# Design review: a minibinder for the cyclin-dependent kinases regulatory subunit

The target is the eukaryotic cyclin-dependent kinases regulatory subunit: MSGRPEVNYSDKYYDSEFEYRHVIITPEMIKMLPKDETHLTGEPRPLLSEFQWRSMGVQQSRGWEHYLWHKPSPEVLLFRRPINYQQMIDAQQAAQAQIVAPMQ

The starting design is a helical minibinder of 82 residues: MSERENAEYYATFLIFMRKAIKYAREIGNDDLVRYLLEMKRKAKEAYERKDYEKLDRLVKELRDNLKHIRKLRKLFRKYFGL

Backbone model:
């Protein structure tokens, strides 16, 4: 029954600006990653967009960004989110709700 | 090291520890499992206090104590370049 590869989500860890999490993806998901062509192009390996990592099957709440490749472990995606993320979303929603009617 | 570099270092440590604990359990070495879990706890406390020098010392201590175990020596080299 067990033994099937599964996506593993780490506990969160923090610094002064961000909360962090890493996700260990399956071998099948590794095959979906962009190639590292830095040695050919001189450009940094592109990070995954939210659409890309959600499309691959990573399931987590909003606000997470793929921010760094973990070079020793191709199966590991490093994520972070602003530590005040919910406060930022609340402030953005309050600003959008304050629509001033035109004075004519 | 910047806070971003220290967060990456801590992520590397956590990934290493996951694999090391899995191996220790697979071979049935309960003393090693307990040791690894205690080192993980100490590293977590050091990271949370931003005591990055202690975190680095804990990793080096772990390497020195476990280098006689071939599997773990290989994991250290892979993740920490040691």
């Amino acid at each position: 029954m067990s033994g099937r590869p599964e996506v593993n989500y780490s506990d969160k860890y923090y610094d002064s600006e961000f909360e962090y999490r890493h996700v260990i993806i399956t071998p099948e998901m590794i095959k979906m990653l962009p190639k590292d062509e830095t040695h050919l192009t001189g450009e940094p390996r592109p990070l995954l967009s939210e659409f890309q990592w959600r499309s691959m099957g990573v399931q987590q709440s909003r606000g997470w960004e793929h921010y760094l490749w973990h070079k020793p472990s191709p199966e590991v995606l490093l994520f972070r989110r602003p530590i005040n993320y919910q406060q930022m979303i609340d402030a953005q929603q309050a600003a959008q709700a304050q629509i001033v009617a035109p004075m004519q | 090291m910047s806070e971003r570099e220290n967060a990456e270092y801590y992520a590397t440590f956590l990934i290493f520890m996951r694999k090391a604990i899995k191996y220790a359990r697979e071979i049935g070495n309960d003393d090693l499992v307990r040791y690894l879990l205690e080192m993980k706890r100490k590293a977590k406390e050091a990271y949370e206090r931003k005591d990055y020098e202690k975190l680095d010392r804990l990793v080096k201590e772990l390497r020195d104590n476990l280098k006689h175990i071939r599997k773990l020596r290989k994991l250290f080299r892979k993740y920490f370049g040691l």

The site spans target strand residues, including Tyr20, His22, Ile24, Leu68 and Val76, and the adjoining loops, which carry Asn8, Tyr13 to Glu17, His70, Pro72, Ser73 and Glu75. The binder's first helix lies across this surface, with further contacts from Tyr47 on its second helix and Tyr79 on its fourth.

All structures and outcomes here come from computational prediction, and none has been measured in an experiment. Each step makes one substitution in the binder and is compared with the baseline, the best design so far.

## 1. Valine at position 11

Valine in place of Ala11 scores far below the starting design. The alanine sits on the first helix against the target's Tyr13, while the valine variant cannot be docked with any confidence. A likely reading is that the helix approaches too closely here to admit a branched side chain. Alanine stays.

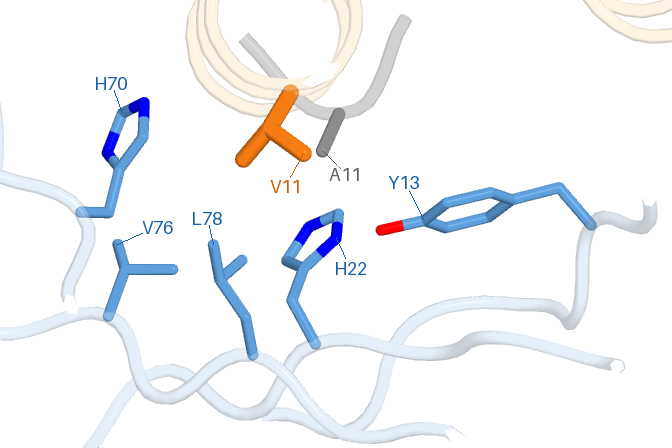
Valine in place of Ala11 near target Tyr13, His22, His70, Val76 and Leu78, with the old side chain gray, the new one orange and target residues blue. Each close-up shows one of several predicted models, with close polar atoms joined by dashes; only those that persist from model to model count as bonds in the text.

## 2. Phenylalanine at position 79

With phenylalanine in place of Tyr79, the design ranks better. Both rings rest against the target's His70 and Pro72, but removing the hydroxyl ends a hydrogen bond to target Ser73. The binder's Lys78 meanwhile gains a hydrogen bond to the backbone of Pro72. The hydroxyl appears dispensable, perhaps because a bond at an exposed loop offers little over one to water. Phe79 joins the baseline.

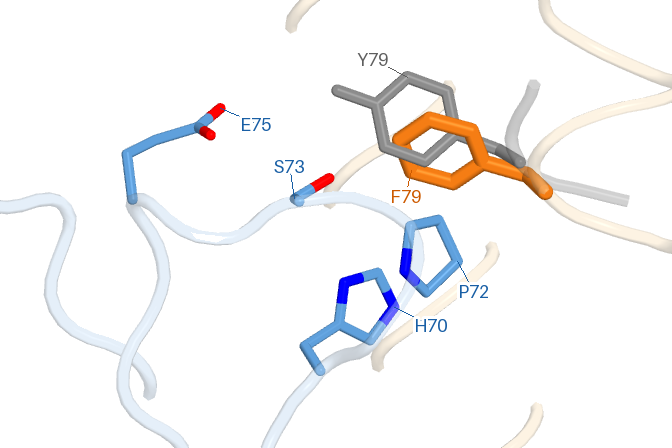
Phenylalanine in place of Tyr79, with target His70, Pro72, Ser73 and Glu75.

## 3. Methionine at position 79

Methionine in place of Phe79 scores about level with the baseline. Where the ring lies against the target's His70 and Pro72, the flexible chain only grazes these residues and Ser73, and the binder's Lys78 no longer packs against Pro72. The looser fit costs nothing evident, which suggests that close ring packing is optional here. The baseline keeps phenylalanine.

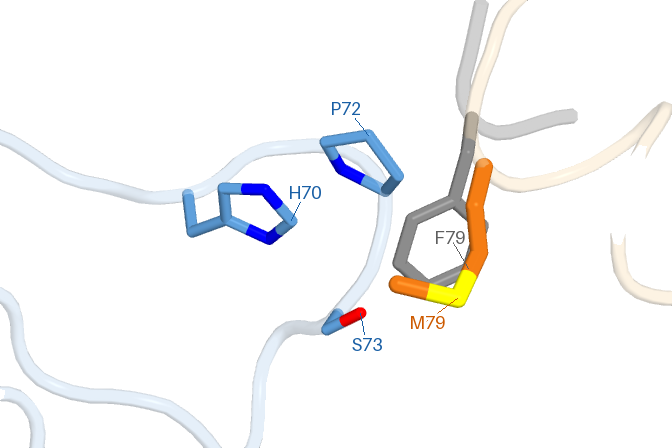
Methionine in place of Phe79, with target His70, Pro72 and Ser73.

## 4. Serine at position 18

Serine in place of Arg18 has a roughly neutral predicted effect. Arginine reaches from the first helix to the target's Asn8 and Ile24, whereas the short serine just brushes Ile24. Arginine therefore seems to add little, possibly because ordering its long chain offsets what its contacts provide. Arg18 remains for the next step.

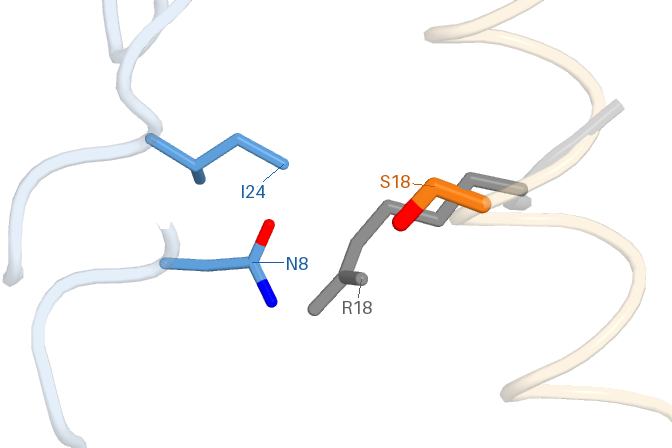
Serine in place of Arg18, with target Asn8 and Ile24.

## 5. Lysine at position 3

The variant with lysine in place of Glu3 ranks about the same as the baseline. At the start of the first helix, glutamate lies against the like-charged target Asp15 and hydrogen bonds to Ser16, including its backbone. Lysine removes the charge conflict, forms a salt bridge with target Glu17 and still bonds to Ser16, though no longer to the backbone. These changes may cancel, or water may screen the charges at this edge of the site. Glu3 is retained.

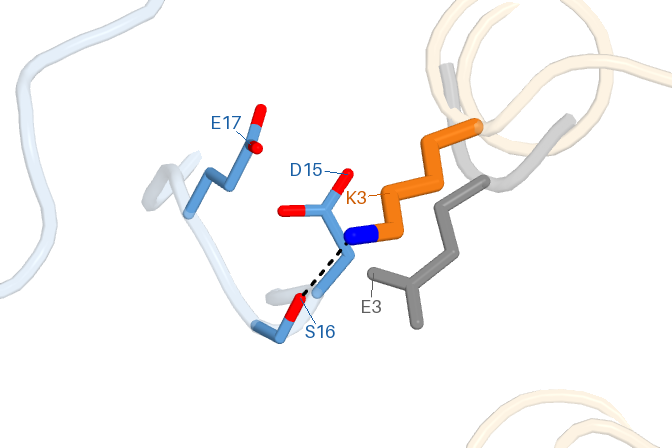
Lysine in place of Glu3, with target Asp15, Ser16 and Glu17.

## 6. Proline at position 79

Proline in place of Phe79 is far inferior by the score. It keeps contact with the target's Pro72 but loses His70. The binder's Lys78 gives up both its packing and its hydrogen bond at Pro72, while Lys19 gains a hydrogen bond to target Ser73. Since methionine is tolerated with only light contact, lost packing is probably not the main cause. Proline lacks a backbone amide hydrogen and may distort the end of the fourth helix. Phe79 stays.

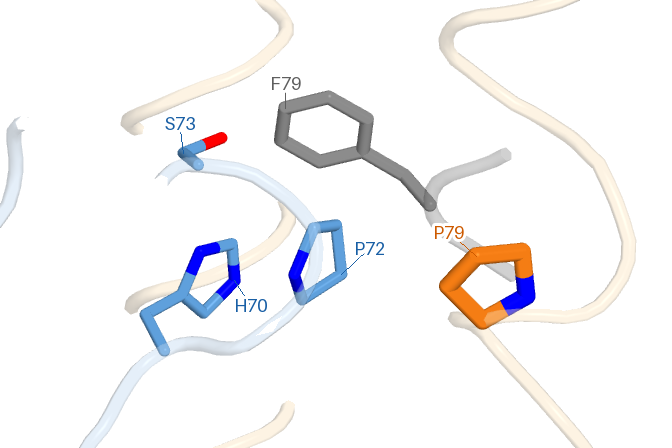
Proline in place of Phe79, with target His70, Pro72 and Ser73.

## 7. Phenylalanine at position 47

For phenylalanine in place of Tyr47, the predicted effect is negative. The tyrosine extends from the second helix to lie against the target's Tyr14 and hydrogen bond to its backbone. Phenylalanine touches target Tyr13 and Tyr20 as well as Tyr14, but cannot make that bond. Elsewhere, binder Arg18 loses contact with target Asn8, and binder Phe79 with target Pro72. Unlike the hydroxyl at position 79, this one may help hold the binder in register, and wider packing does not compensate. Tyr47 is kept.

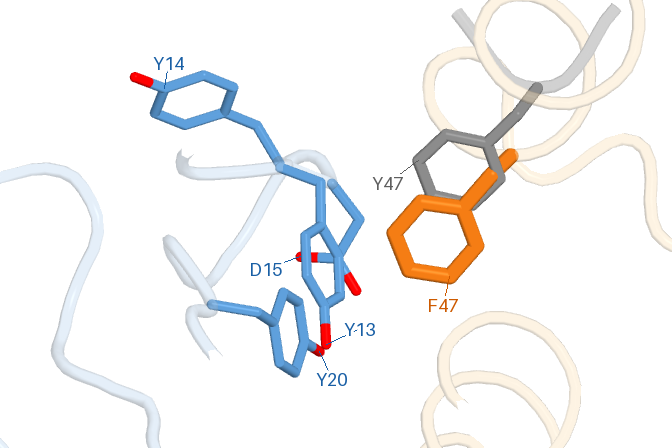
Phenylalanine in place of Tyr47, with target Tyr13, Tyr14, Asp15 and Tyr20.

## 8. Phenylalanine at position 10

Phenylalanine in place of Tyr10 scores below the baseline. Either ring lies against the target's Tyr13 from the first helix, and no hydrogen bond to the target is lost. The contacts do not explain the drop. The baseline retains tyrosine.

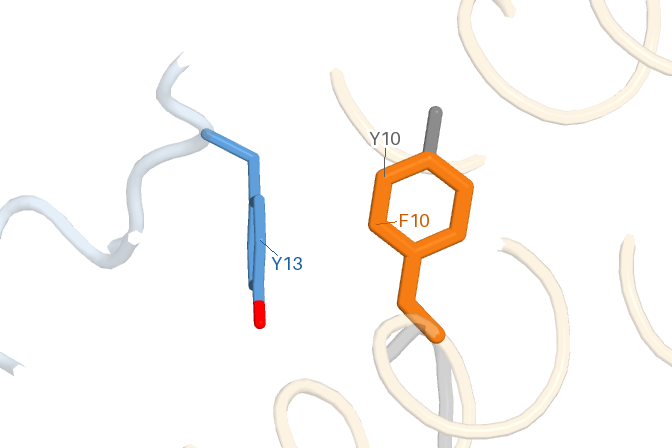
Phenylalanine in place of Tyr10, with target Tyr13.

## 9. Tyrosine at position 19

Tyrosine in place of Lys19 is superior by the score. On the first helix, lysine's salt bridge with the target's Glu75 gives way to a hydrogen bond with the same residue. Binder Phe79 gains contact with target Ser73, while binder Arg18 leaves target Ile24 and binder Lys78 loses its hold on target Pro72. A rigid ring may present a donor to Glu75 at less cost than a flexible lysine, although the shifts elsewhere make the cause uncertain. Tyr19 is carried forward alongside Phe79.

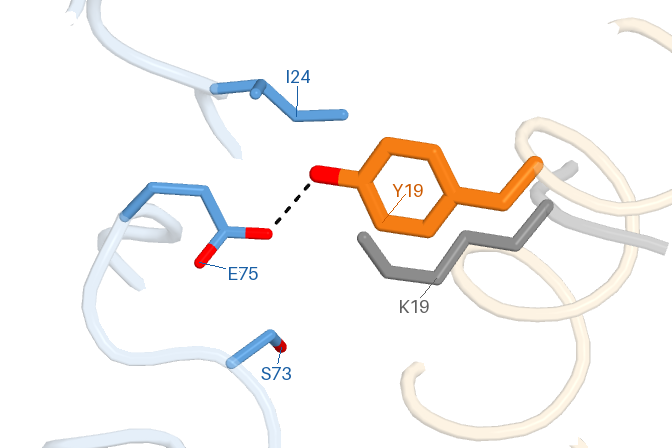
Tyrosine in place of Lys19, with target Ile24, Ser73 and Glu75.

## 10. Asparagine at position 14

With asparagine in place of Leu14, the design ranks worse. Leucine projects from the first helix against the rings of the target's Tyr13 and His22. Asparagine makes only faint contact with His22, although the binder's Tyr47 now reaches Tyr13. A shorter, polar side chain probably covers this aromatic patch poorly, and asparagine is also less suited to a helix. Leu14 stays.

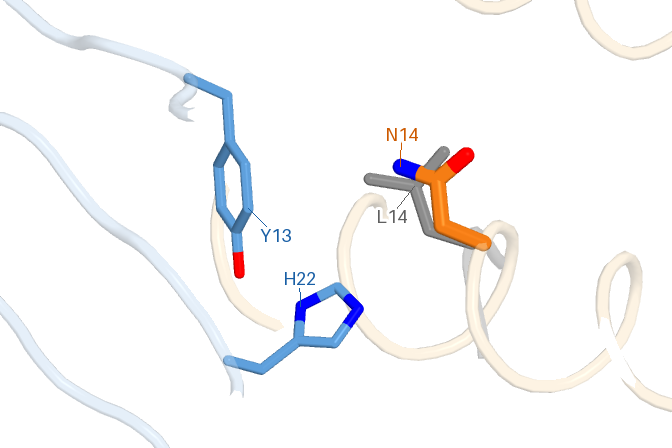
Asparagine in place of Leu14, with target Tyr13 and His22.

## 11. Tryptophan at position 15

The predicted effect of tryptophan in place of Ile15 is strongly negative. Isoleucine nestles among the target's His22, His70 and Val76, but with tryptophan no reliable arrangement of the complex emerges. The large indole probably exceeds the available space and keeps the first helix from settling. Isoleucine is retained.

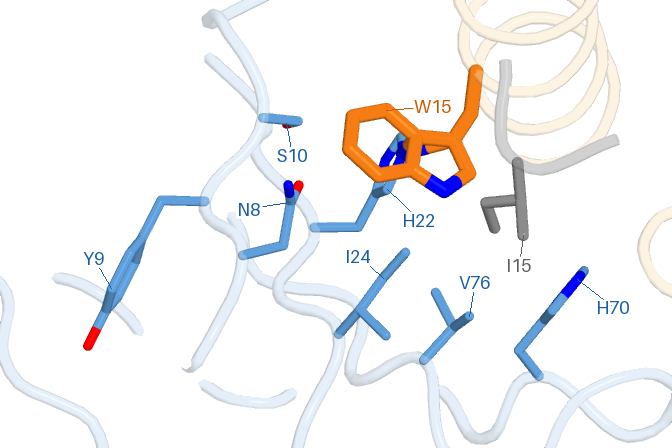
Tryptophan in place of Ile15, with target Asn8, Tyr9, Ser10, His22, Ile24, His70 and Val76.

## 12. Lysine at position 11

Lysine in place of Ala11 ranks far worse than the baseline. Alanine's close contact with the target's Tyr13 again gives way to a complex whose geometry is uncertain. Valine and lysine differ in shape and charge, but both are larger than alanine, so limited room is the simplest explanation for the two results. Ala11 remains.

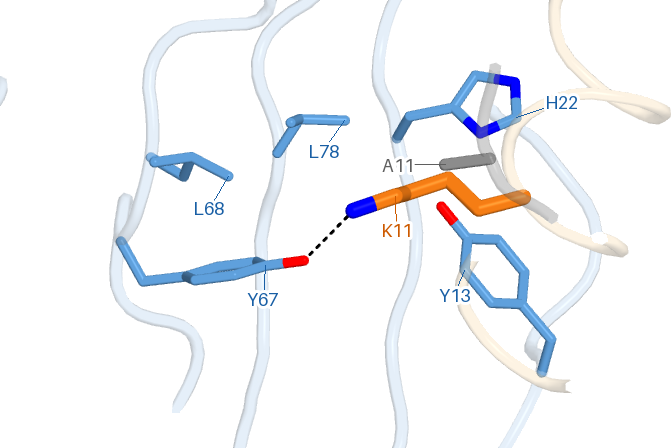
Lysine in place of Ala11, with target Tyr13, His22, Tyr67, Leu68 and Leu78.

## 13. Histidine at position 18

Histidine in place of Arg18 scores far above the baseline. In the Tyr19 background, arginine lies against the target's Asn8 alone, and histidine extends that contact to Ile24. A compact, polar ring may suit a spot bordered by an amide and a hydrocarbon side chain. Reach alone is unlikely to explain the gain, since arginine touches both residues in step 4 and only ties with serine. His18 enters the baseline with Tyr19 and Phe79.

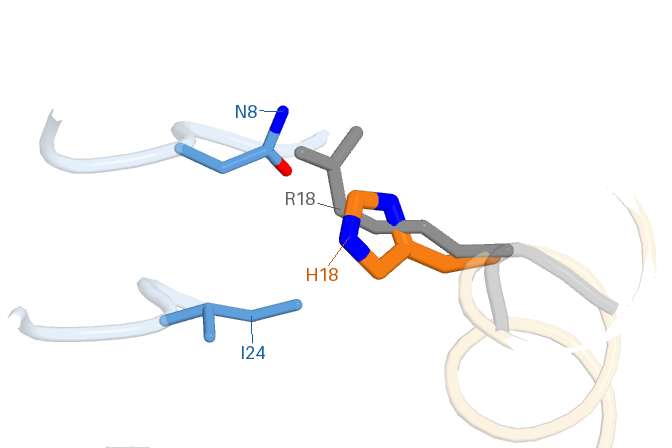
Histidine in place of Arg18, with target Asn8 and Ile24.

## 14. Isoleucine at position 14

Isoleucine in place of Leu14 leaves the score essentially unchanged. It keeps leucine's contact with the target's His22 and loses that with Tyr13. At the same time, binder Tyr47 meets target Tyr13 and binder Tyr19 meets target Ile24. Taken with the asparagine result, this suggests that nonpolar bulk against His22 matters more than exact branching. The baseline keeps leucine.

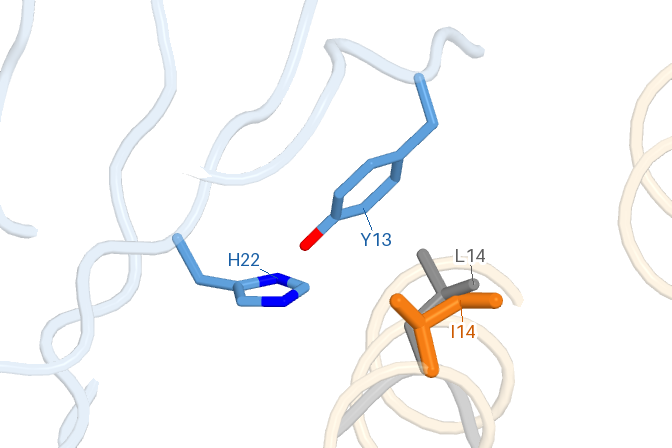
Isoleucine in place of Leu14, with target Tyr13 and His22.

## 15. Asparagine at position 10

By the score, asparagine in place of Tyr10 is markedly inferior. The ring's packing against the target's Tyr13 shrinks to a glancing contact. Binder Tyr47 gains contact with Tyr13 and binder Lys44 forms a salt bridge with target Asp11, but these do not offset the change. Aromatic packing probably matters here, although step 8 shows that a ring alone does not match tyrosine. Tyr10 stays.

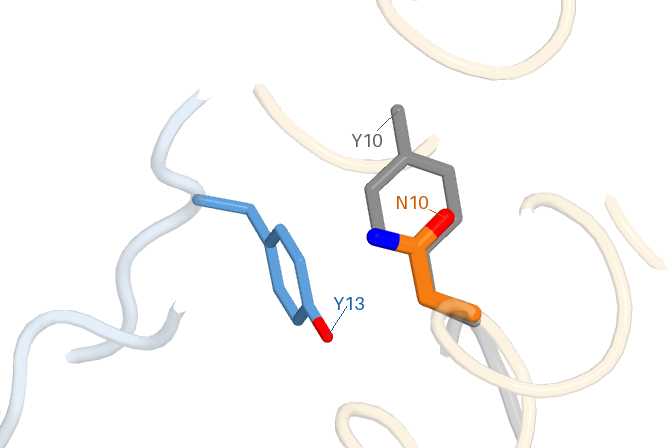
Asparagine in place of Tyr10, with target Tyr13.

## 16. Leucine at position 18

Leucine in place of His18 scores far below the baseline. Histidine fits against the target's Asn8 and Ile24, while leucine hardly reaches either. Its branched, nonpolar side chain presumably cannot reproduce the flat shape and polarity of the ring. His18 is kept.

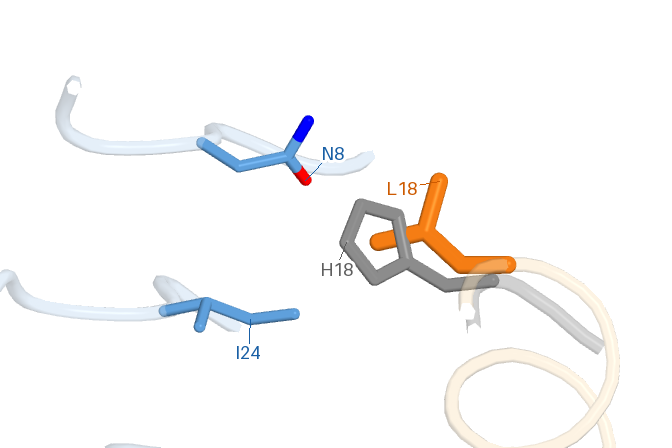
Leucine in place of His18, with target Asn8 and Ile24.

## The final design

The best design overall is the one from step 13, which combines His18, Tyr19 and Phe79. It ranks far better than the starting design, and its interface is predicted with confidence.

Its sequence is: MSERENAEYYATFLIFMHYAIKYAREIGNDDLVRYLLEMKRKAKEAYERKDYEKLDRLVKELRDNLKHIRKLRKLFRKFFGL

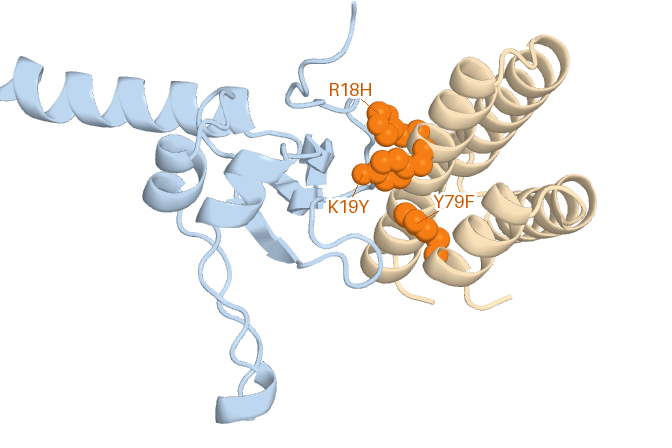
The whole final complex, with the target pale blue, the binder pale orange and the side chains that differ from the start shown as orange spheres.

## What the target wants from a binder

The predictions favor a first helix that carries most of the interface through closely fitted side chains. They prefer alanine at binder position 11 against target Tyr13, leucine or isoleucine at 14 against target His22, and isoleucine at 15 among target His22, His70 and Val76. Extra bulk at 11, tryptophan at 15 and asparagine at 14 are best avoided.

Around this core, the predictions favor rings with polar groups: tyrosine at 10 against target Tyr13, histidine at 18 against target Asn8 and Ile24, tyrosine at 19 bonding to target Glu75, and tyrosine at 47 bonding to the backbone of target Tyr14. They disfavor removing the hydroxyl at 10 or 47, and strongly disfavor asparagine at 10 or leucine at 18.

The edges appear more permissive. Position 3 accepts glutamate or lysine beside the target's acidic loop. At position 79, near target His70 and Pro72, the predictions favor phenylalanine over tyrosine, accept methionine about equally well, and weigh heavily against proline.